Student: The target is a DUF2187 domain-containing protein from Lactobacillales: MVRVFDYEKWQFKKIRVFLNDGTSTVGELLSIDDVADNDVDDALVLDVDGNPNIGRPIYQKDIKSIELAD

The starting binder is a nanobody: QVQLVESGGGLVQAGDSLRLSCAASGRTRSTNPMGWFRQALGKEREFVAVIYRSGGRAYYTDSVKGRFTISRDNAKNTVYLQMNSLKPEDTAVYYCARPRSLGGWTLGDPNSYYYWGQGTQVTVSS

Predicted starting complex, target first:
């Protein structure tokens, strides 16, 4: 099982996240979010739009695997 | 629960400097950014500056670039706003804030911020 807080060292790096539904997404890792701060799950927060002002969460329960991209 | 407490506001003259502090309490593993908004009388709350916990990446609204500097002391869990060359138009209540990631956030949008301090008044006389 992936644990998002193991990836703090990849902050501000481009990563690829493979989801349990068979899809993937690529973005810059902006921050990591504790479940206490969102009431859903521990999460990665990514810039997937090419706009560092916008963070989009990916919840730990939905993640299959994570790798560096480029 | 996260609590934010601002301090350092006051009455100063144009051209003066002032440093605001925001002490955060409560435990969180999150690395979400933390920052400052301000609200002048009769105006909407506007973004001032924000800084990420790691890496020191910071963003500023255009009207304060070169005059204001945001920094943080992670050991004290405290964020600072150093305000130099203050102008009467900087007069406002300054709020410390931290976003909540329910569906994502936008750094400059006050609606993305859930945790707010009580505010500290900064008044700059001409």

How does it sit?

Tutor: All structures and binding outcomes here are computed, not measured. Numbering is sequential along each chain, with no antibody scheme. In CDR1, R29 forms salt bridges with target D34 and D42, while its neighbours hydrogen-bond along target S31 to D34 and to D37. In CDR2, Y52 and R57 rest against target F12. CDR3 reaches target D37 and D39 with arginines, and pairs its backbone with target G55 and N53 through W105 and L107.

Student: How would you classify T31→A, N32→Y and R57→K together: enhancing, neutral or detrimental?

Tutor: Strongly detrimental to predicted affinity. Originally, T31 hydrogen-bonds to target I32, N32 to target S31 and D33, and R57 pairs with target E28. The mutant has no reliable placement, so I can't describe new contacts or blame one swap.

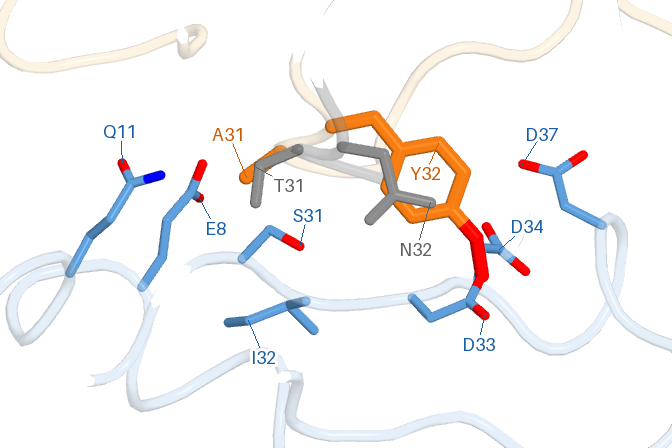
N32→Y and T31→A near target S31, I32 and D33, with old side chains gray, new ones orange and target residues blue. Here and below, any dashes link polar atoms that lie close in one sampled model; the text follows the consensus of the predictions, so the two can differ.

Student: Is a mutant with R29→Y, G104→P and T106→L worth synthesizing for tighter binding?

Tutor: No, it is predicted to bind far worse. Tyrosine still lies against target F5 and D34 but cannot form arginine's salt bridges, and binder T28 and S30 lose hydrogen bonds. In CDR3, P104 meets target R56 and L106 meets target I54. Lost charge pairing is a plausible cause, though it isn't isolated.

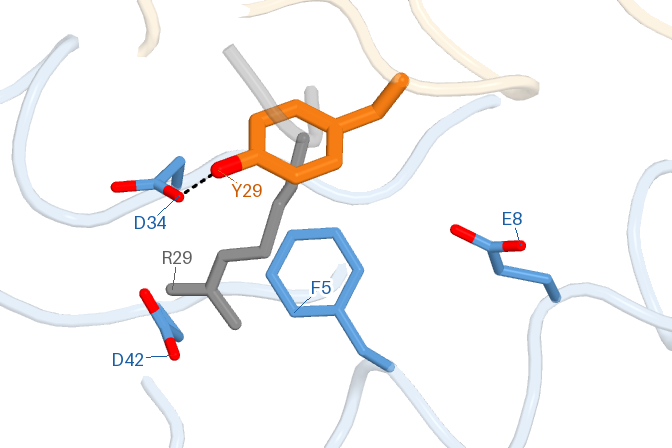
R29→Y beside target F5, D34 and D42.

Student: Does Y115→L make this a weaker binder?

Tutor: No, predicted binding is about unchanged. This CDR3 position gives up its hydrogen bond to target D37, but binder Y114 picks one up, which may compensate.

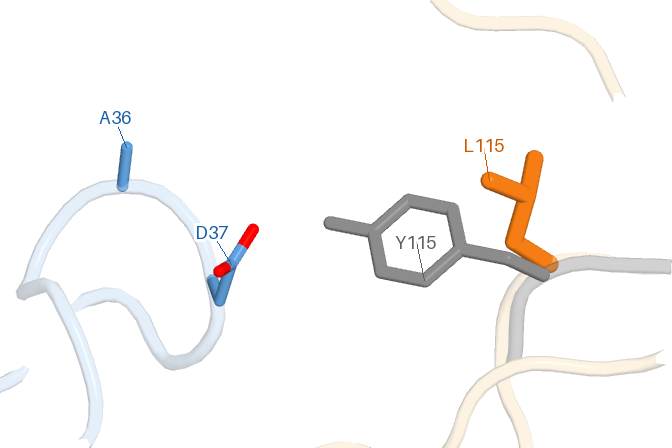
Y115→L beside target A36 and D37.

Student: Which way does affinity move with R29→K, G103→M and W105→I?

Tutor: Sharply downward, in the prediction. Lysine keeps the charge and the contact with target F5, yet loses both salt bridges. Isoleucine loses tryptophan's packing against target L30, V45 and G55, along with the backbone bond to G55. M103 gains contact with target G55 and P57. Either set of losses could be responsible.

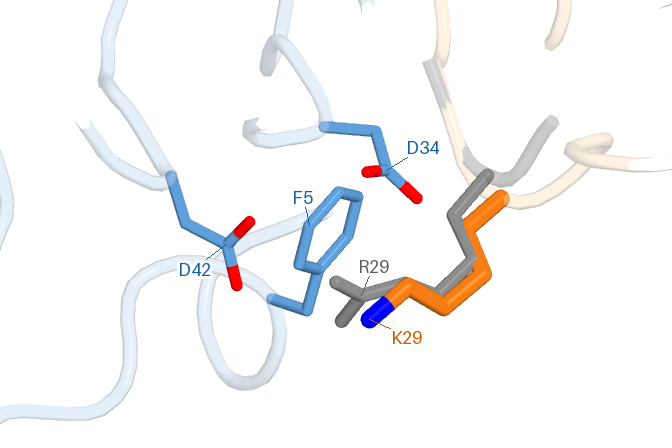
R29→K beside target F5, D34 and D42.

Student: What would you anticipate from Y59→S in the binder?

Tutor: Essentially no change in modelled binding. This CDR2 tyrosine only grazes target P52 and N53, and serine still grazes N53, so there seems little to lose.

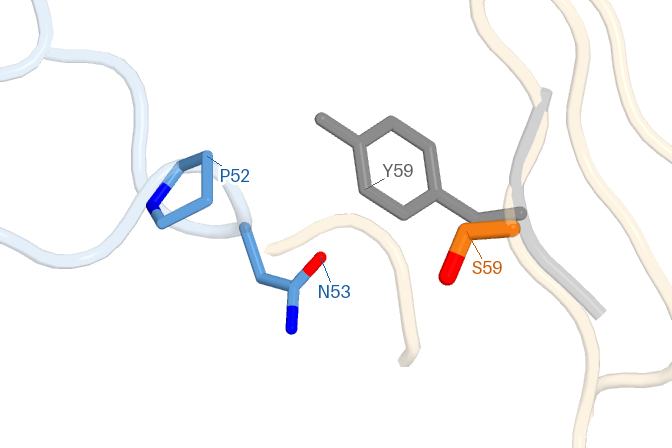
Binder Y59→S near target P52 and N53.

Student: Is S101→A tolerated without loss of affinity?

Tutor: Yes, and predicted affinity even improves, making this the current lead. Serine in CDR3 hydrogen-bonds to target D33. Alanine stays against that residue and bonds through its backbone to target D33 and Y59, while binder G103 also bonds to target Y59. Dropping the hydroxyl may let the loop's backbone settle more favorably.

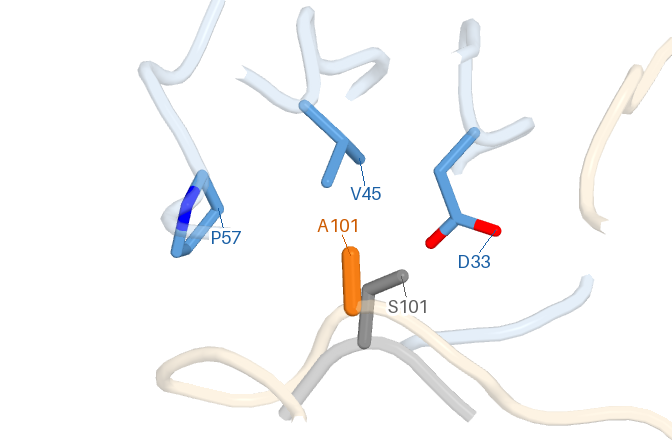
S101→A among target D33, V45 and P57.

Student: On that lead, is T106→Y enhancing, neutral or detrimental?

Tutor: Neutral, as computed. Threonine brushes target N53 and I54, whereas tyrosine lies against N53. The added contact apparently contributes little, and the swap isn't kept.

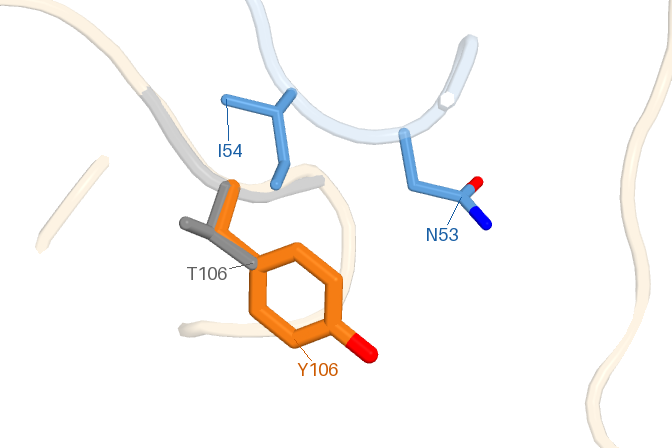
T106→Y beside target N53 and I54.

Student: Would R53→W, G104→P and T106→N be worth making for tighter binding?

Tutor: Yes, likely: predicted binding improves, and all three join the current lead. N106 now sits against target I54, and binder Q1 and R100 bond to the backbone of target A36 and D37, respectively. Binder position 53 has no lasting contact before or after, and 104 still only skims target G55 to P57. Proline might stiffen the loop, but no single swap can take the credit.

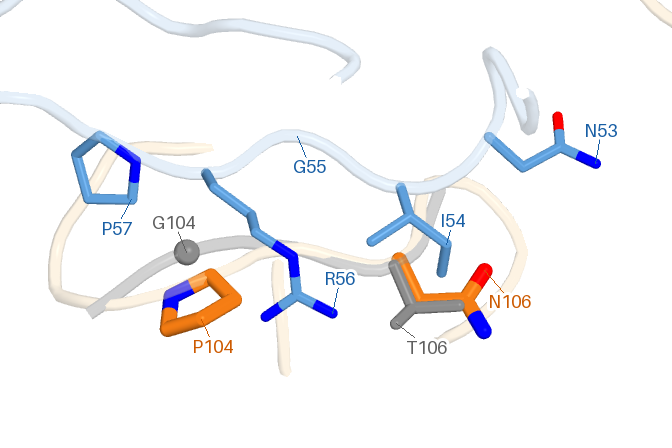
G104→P and T106→N along target N53 to P57.

Student: Does G55→R weaken the binder?

Tutor: No, expected binding stays about level. The CDR2 glycine lightly touches target F12, and arginine finds no steady partner. Adding positive charge doesn't seem sufficient, even against an acidic target.

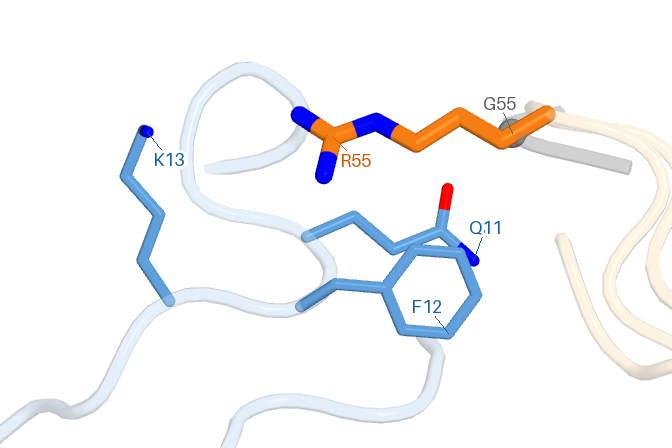
Binder G55→R near target Q11, F12 and K13.

Student: In which direction does L102→G take affinity?

Tutor: Downward, by prediction. Leucine in CDR3 only brushes target N38, V40 and Y59. Glycine gains a backbone bond to target Y59, but binder G103 loses its own, and R100 no longer rests on target D37. Extra flexibility may unsettle the loop.

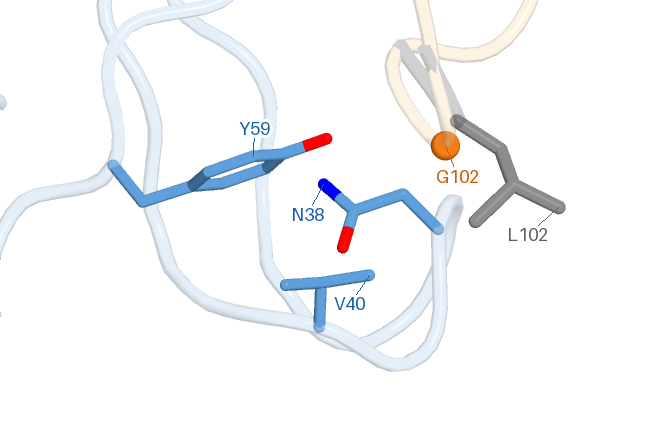
L102→G near target N38, V40 and Y59.

Student: What outcome would you expect from Y52→V?

Tutor: A steep decline in predicted binding. Tyrosine covers target F12 and L30, and with valine no dependable pose emerges. Valine is hydrophobic too, but probably too short to span that patch.

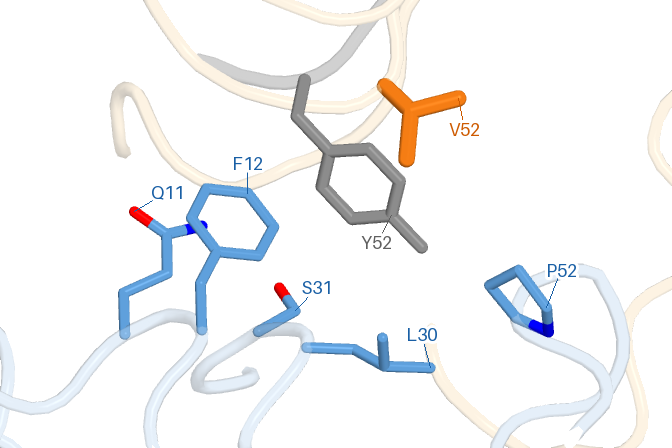
Y52→V beside target F12 and L30.

Student: Are Y52→F, A101→G and L102→F tolerated together?

Tutor: No, much of the predicted affinity is lost. F52 keeps the contacts with target F12 and L30, and F102 remains peripheral. G101 keeps its backbone bonds but loses alanine's packing against target D33 and P57, while binder N106 leaves target I54. The missing methyl is a suspect, though these swaps aren't separated.

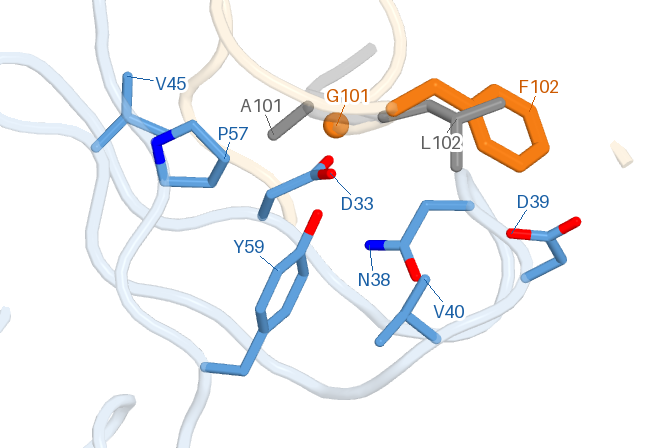
A101→G and L102→F near target D33, N38, P57 and Y59.

Student: How would you classify S30→G?

Tutor: Neutral for modelled affinity. Serine hydrogen-bonds to target D37 and the backbone of D34, while glycine makes only glancing contact. The contacts don't explain why losing those bonds costs so little.

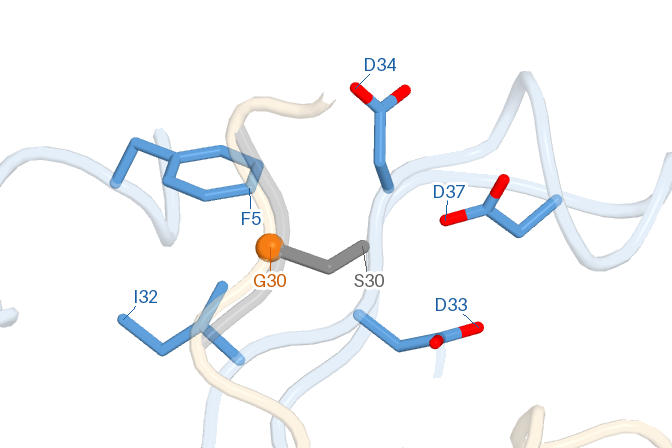
S30→G near target I32, D34 and D37.

Student: If I want tighter binding, should I make A101→T, P104→L and L107→M?

Tutor: No, that mutant is expected to bind far worse. T101 hydrogen-bonds to target D33, but both it and binder G103 lose their backbone bonds to target Y59. L104 leans on target R56, and M107 preserves leucine's contacts with target N53. A branched residue may crowd position 101, although losing proline could also matter.

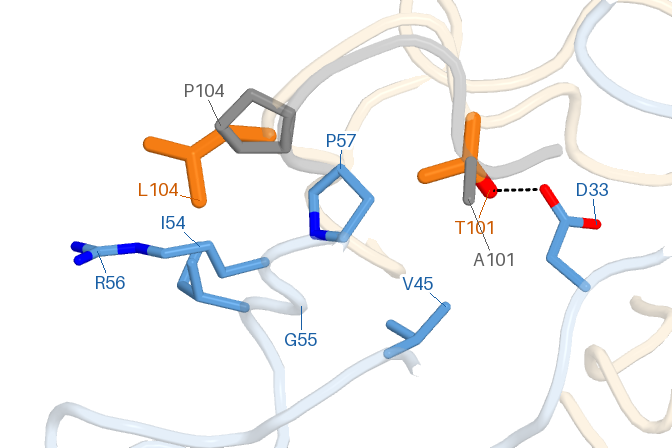
A101→T and P104→L near target D33, R56 and P57.

Student: Is the binder weaker with N106→D?

Tutor: No, computed binding is much the same. Aspartate resembles asparagine in shape and likewise rests on target I54, so this spot appears to tolerate the charge. The current lead keeps N106.

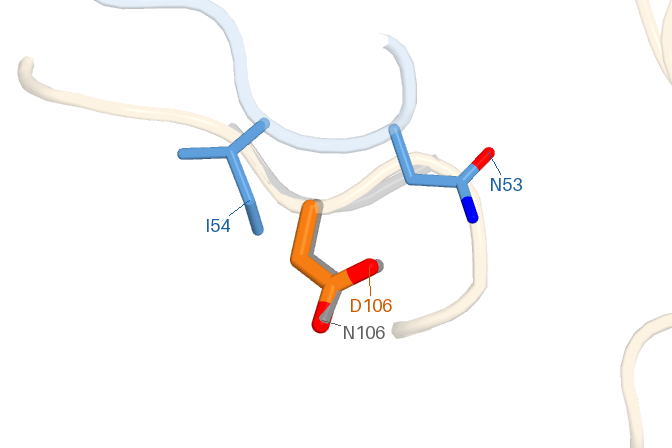
N106→D beside target N53 and I54.

Student: Where does affinity go with Y114→R?

Tutor: Upward, in the prediction, and this becomes the current lead. The CDR3 tyrosine hardly reaches target D37. Arginine lies against it, bonds to its backbone and forms a salt bridge with target D39. Binder R100 gives up its own bond to that backbone and meets target N38. The charge probably helps because it has an acidic partner within reach.

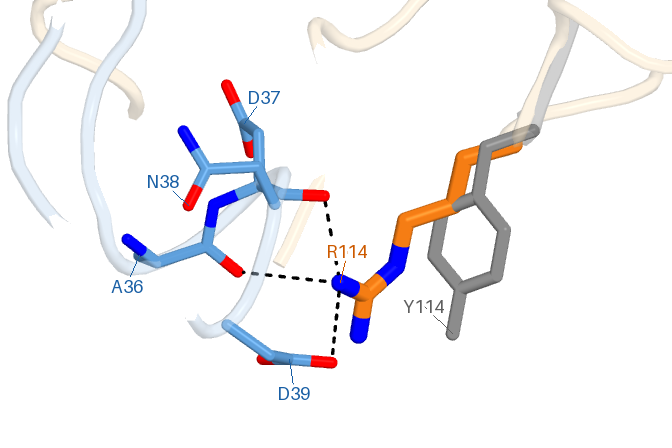
Y114→R beside target D37, N38 and D39.

Student: What do you anticipate for Y52→D?

Tutor: A large drop in predicted binding, with no trustworthy pose. Aspartate removes the ring from target F12 and L30 and offers that greasy patch a charge. As with valine, the lost aromatic surface is a likely cause.

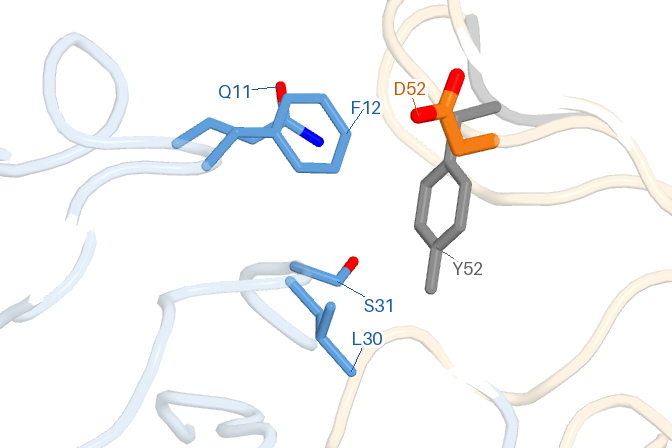
Y52→D, laid onto the earlier design's pose, near target F12 and L30.

Student: Can the binder take R57→Q without losing affinity?

Tutor: No, predicted affinity falls greatly. Arginine lies against target F12 and pairs with target E28, whereas this mutant cannot be placed with confidence. Glutamine is shorter and neutral, so it presumably cannot do both jobs.

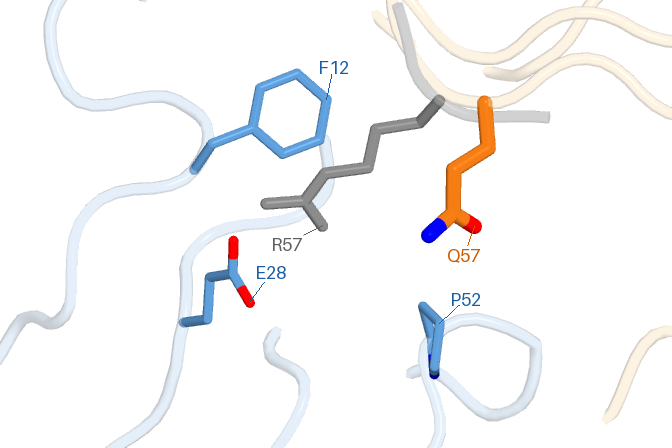
R57→Q near target F12 and E28.

Student: Which design comes out best overall?

Tutor: The one carrying R53→W, S101→A, G104→P, T106→N and Y114→R. It has a confidently modelled interface and is predicted to bind far better than the start: QVQLVESGGGLVQAGDSLRLSCAASGRTRSTNPMGWFRQALGKEREFVAVIYWSGGRAYYTDSVKGRFTISRDNAKNTVYLQMNSLKPEDTAVYYCARPRALGPWNLGDPNSYRYWGQGTQVTVSS

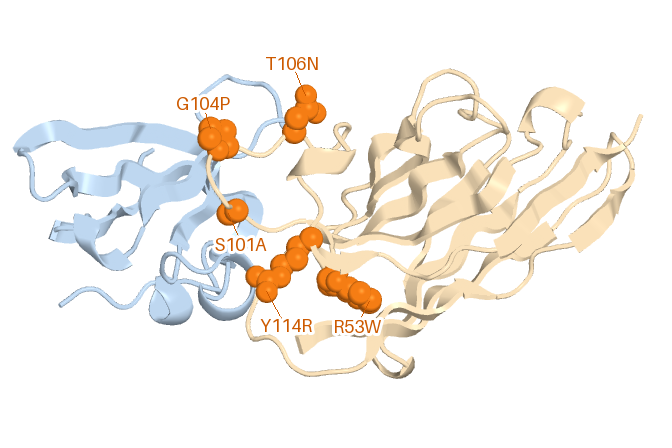
The whole final complex, with the target pale blue, the binder pale orange and side chains that differ from the start as orange spheres.

Student: So what does this target want from a binder?

Tutor: The predictions favor arginines that reach its acidic residues: binder R57 at target E28, R114 at target D39 and, judging only from combined swaps, R29 at target D34 and D42. They favor an aromatic ring at binder 52 over target F12 and L30, and alanine at 101, with the CDR3 backbone bonding to target D33 and Y59. Binder T31, N32 and W105 also look worth keeping for their hydrogen bonds and packing, though none is changed alone.

Binder positions 30, 55, 59, 106 and 115 accept the single swaps tried, without predicted gain. The predictions argue against small or acidic residues at 52, glutamine at 57 and glycine at 102. Less certainly, they also argue against glycine or threonine at 101, and against assuming lysine can stand in for arginine.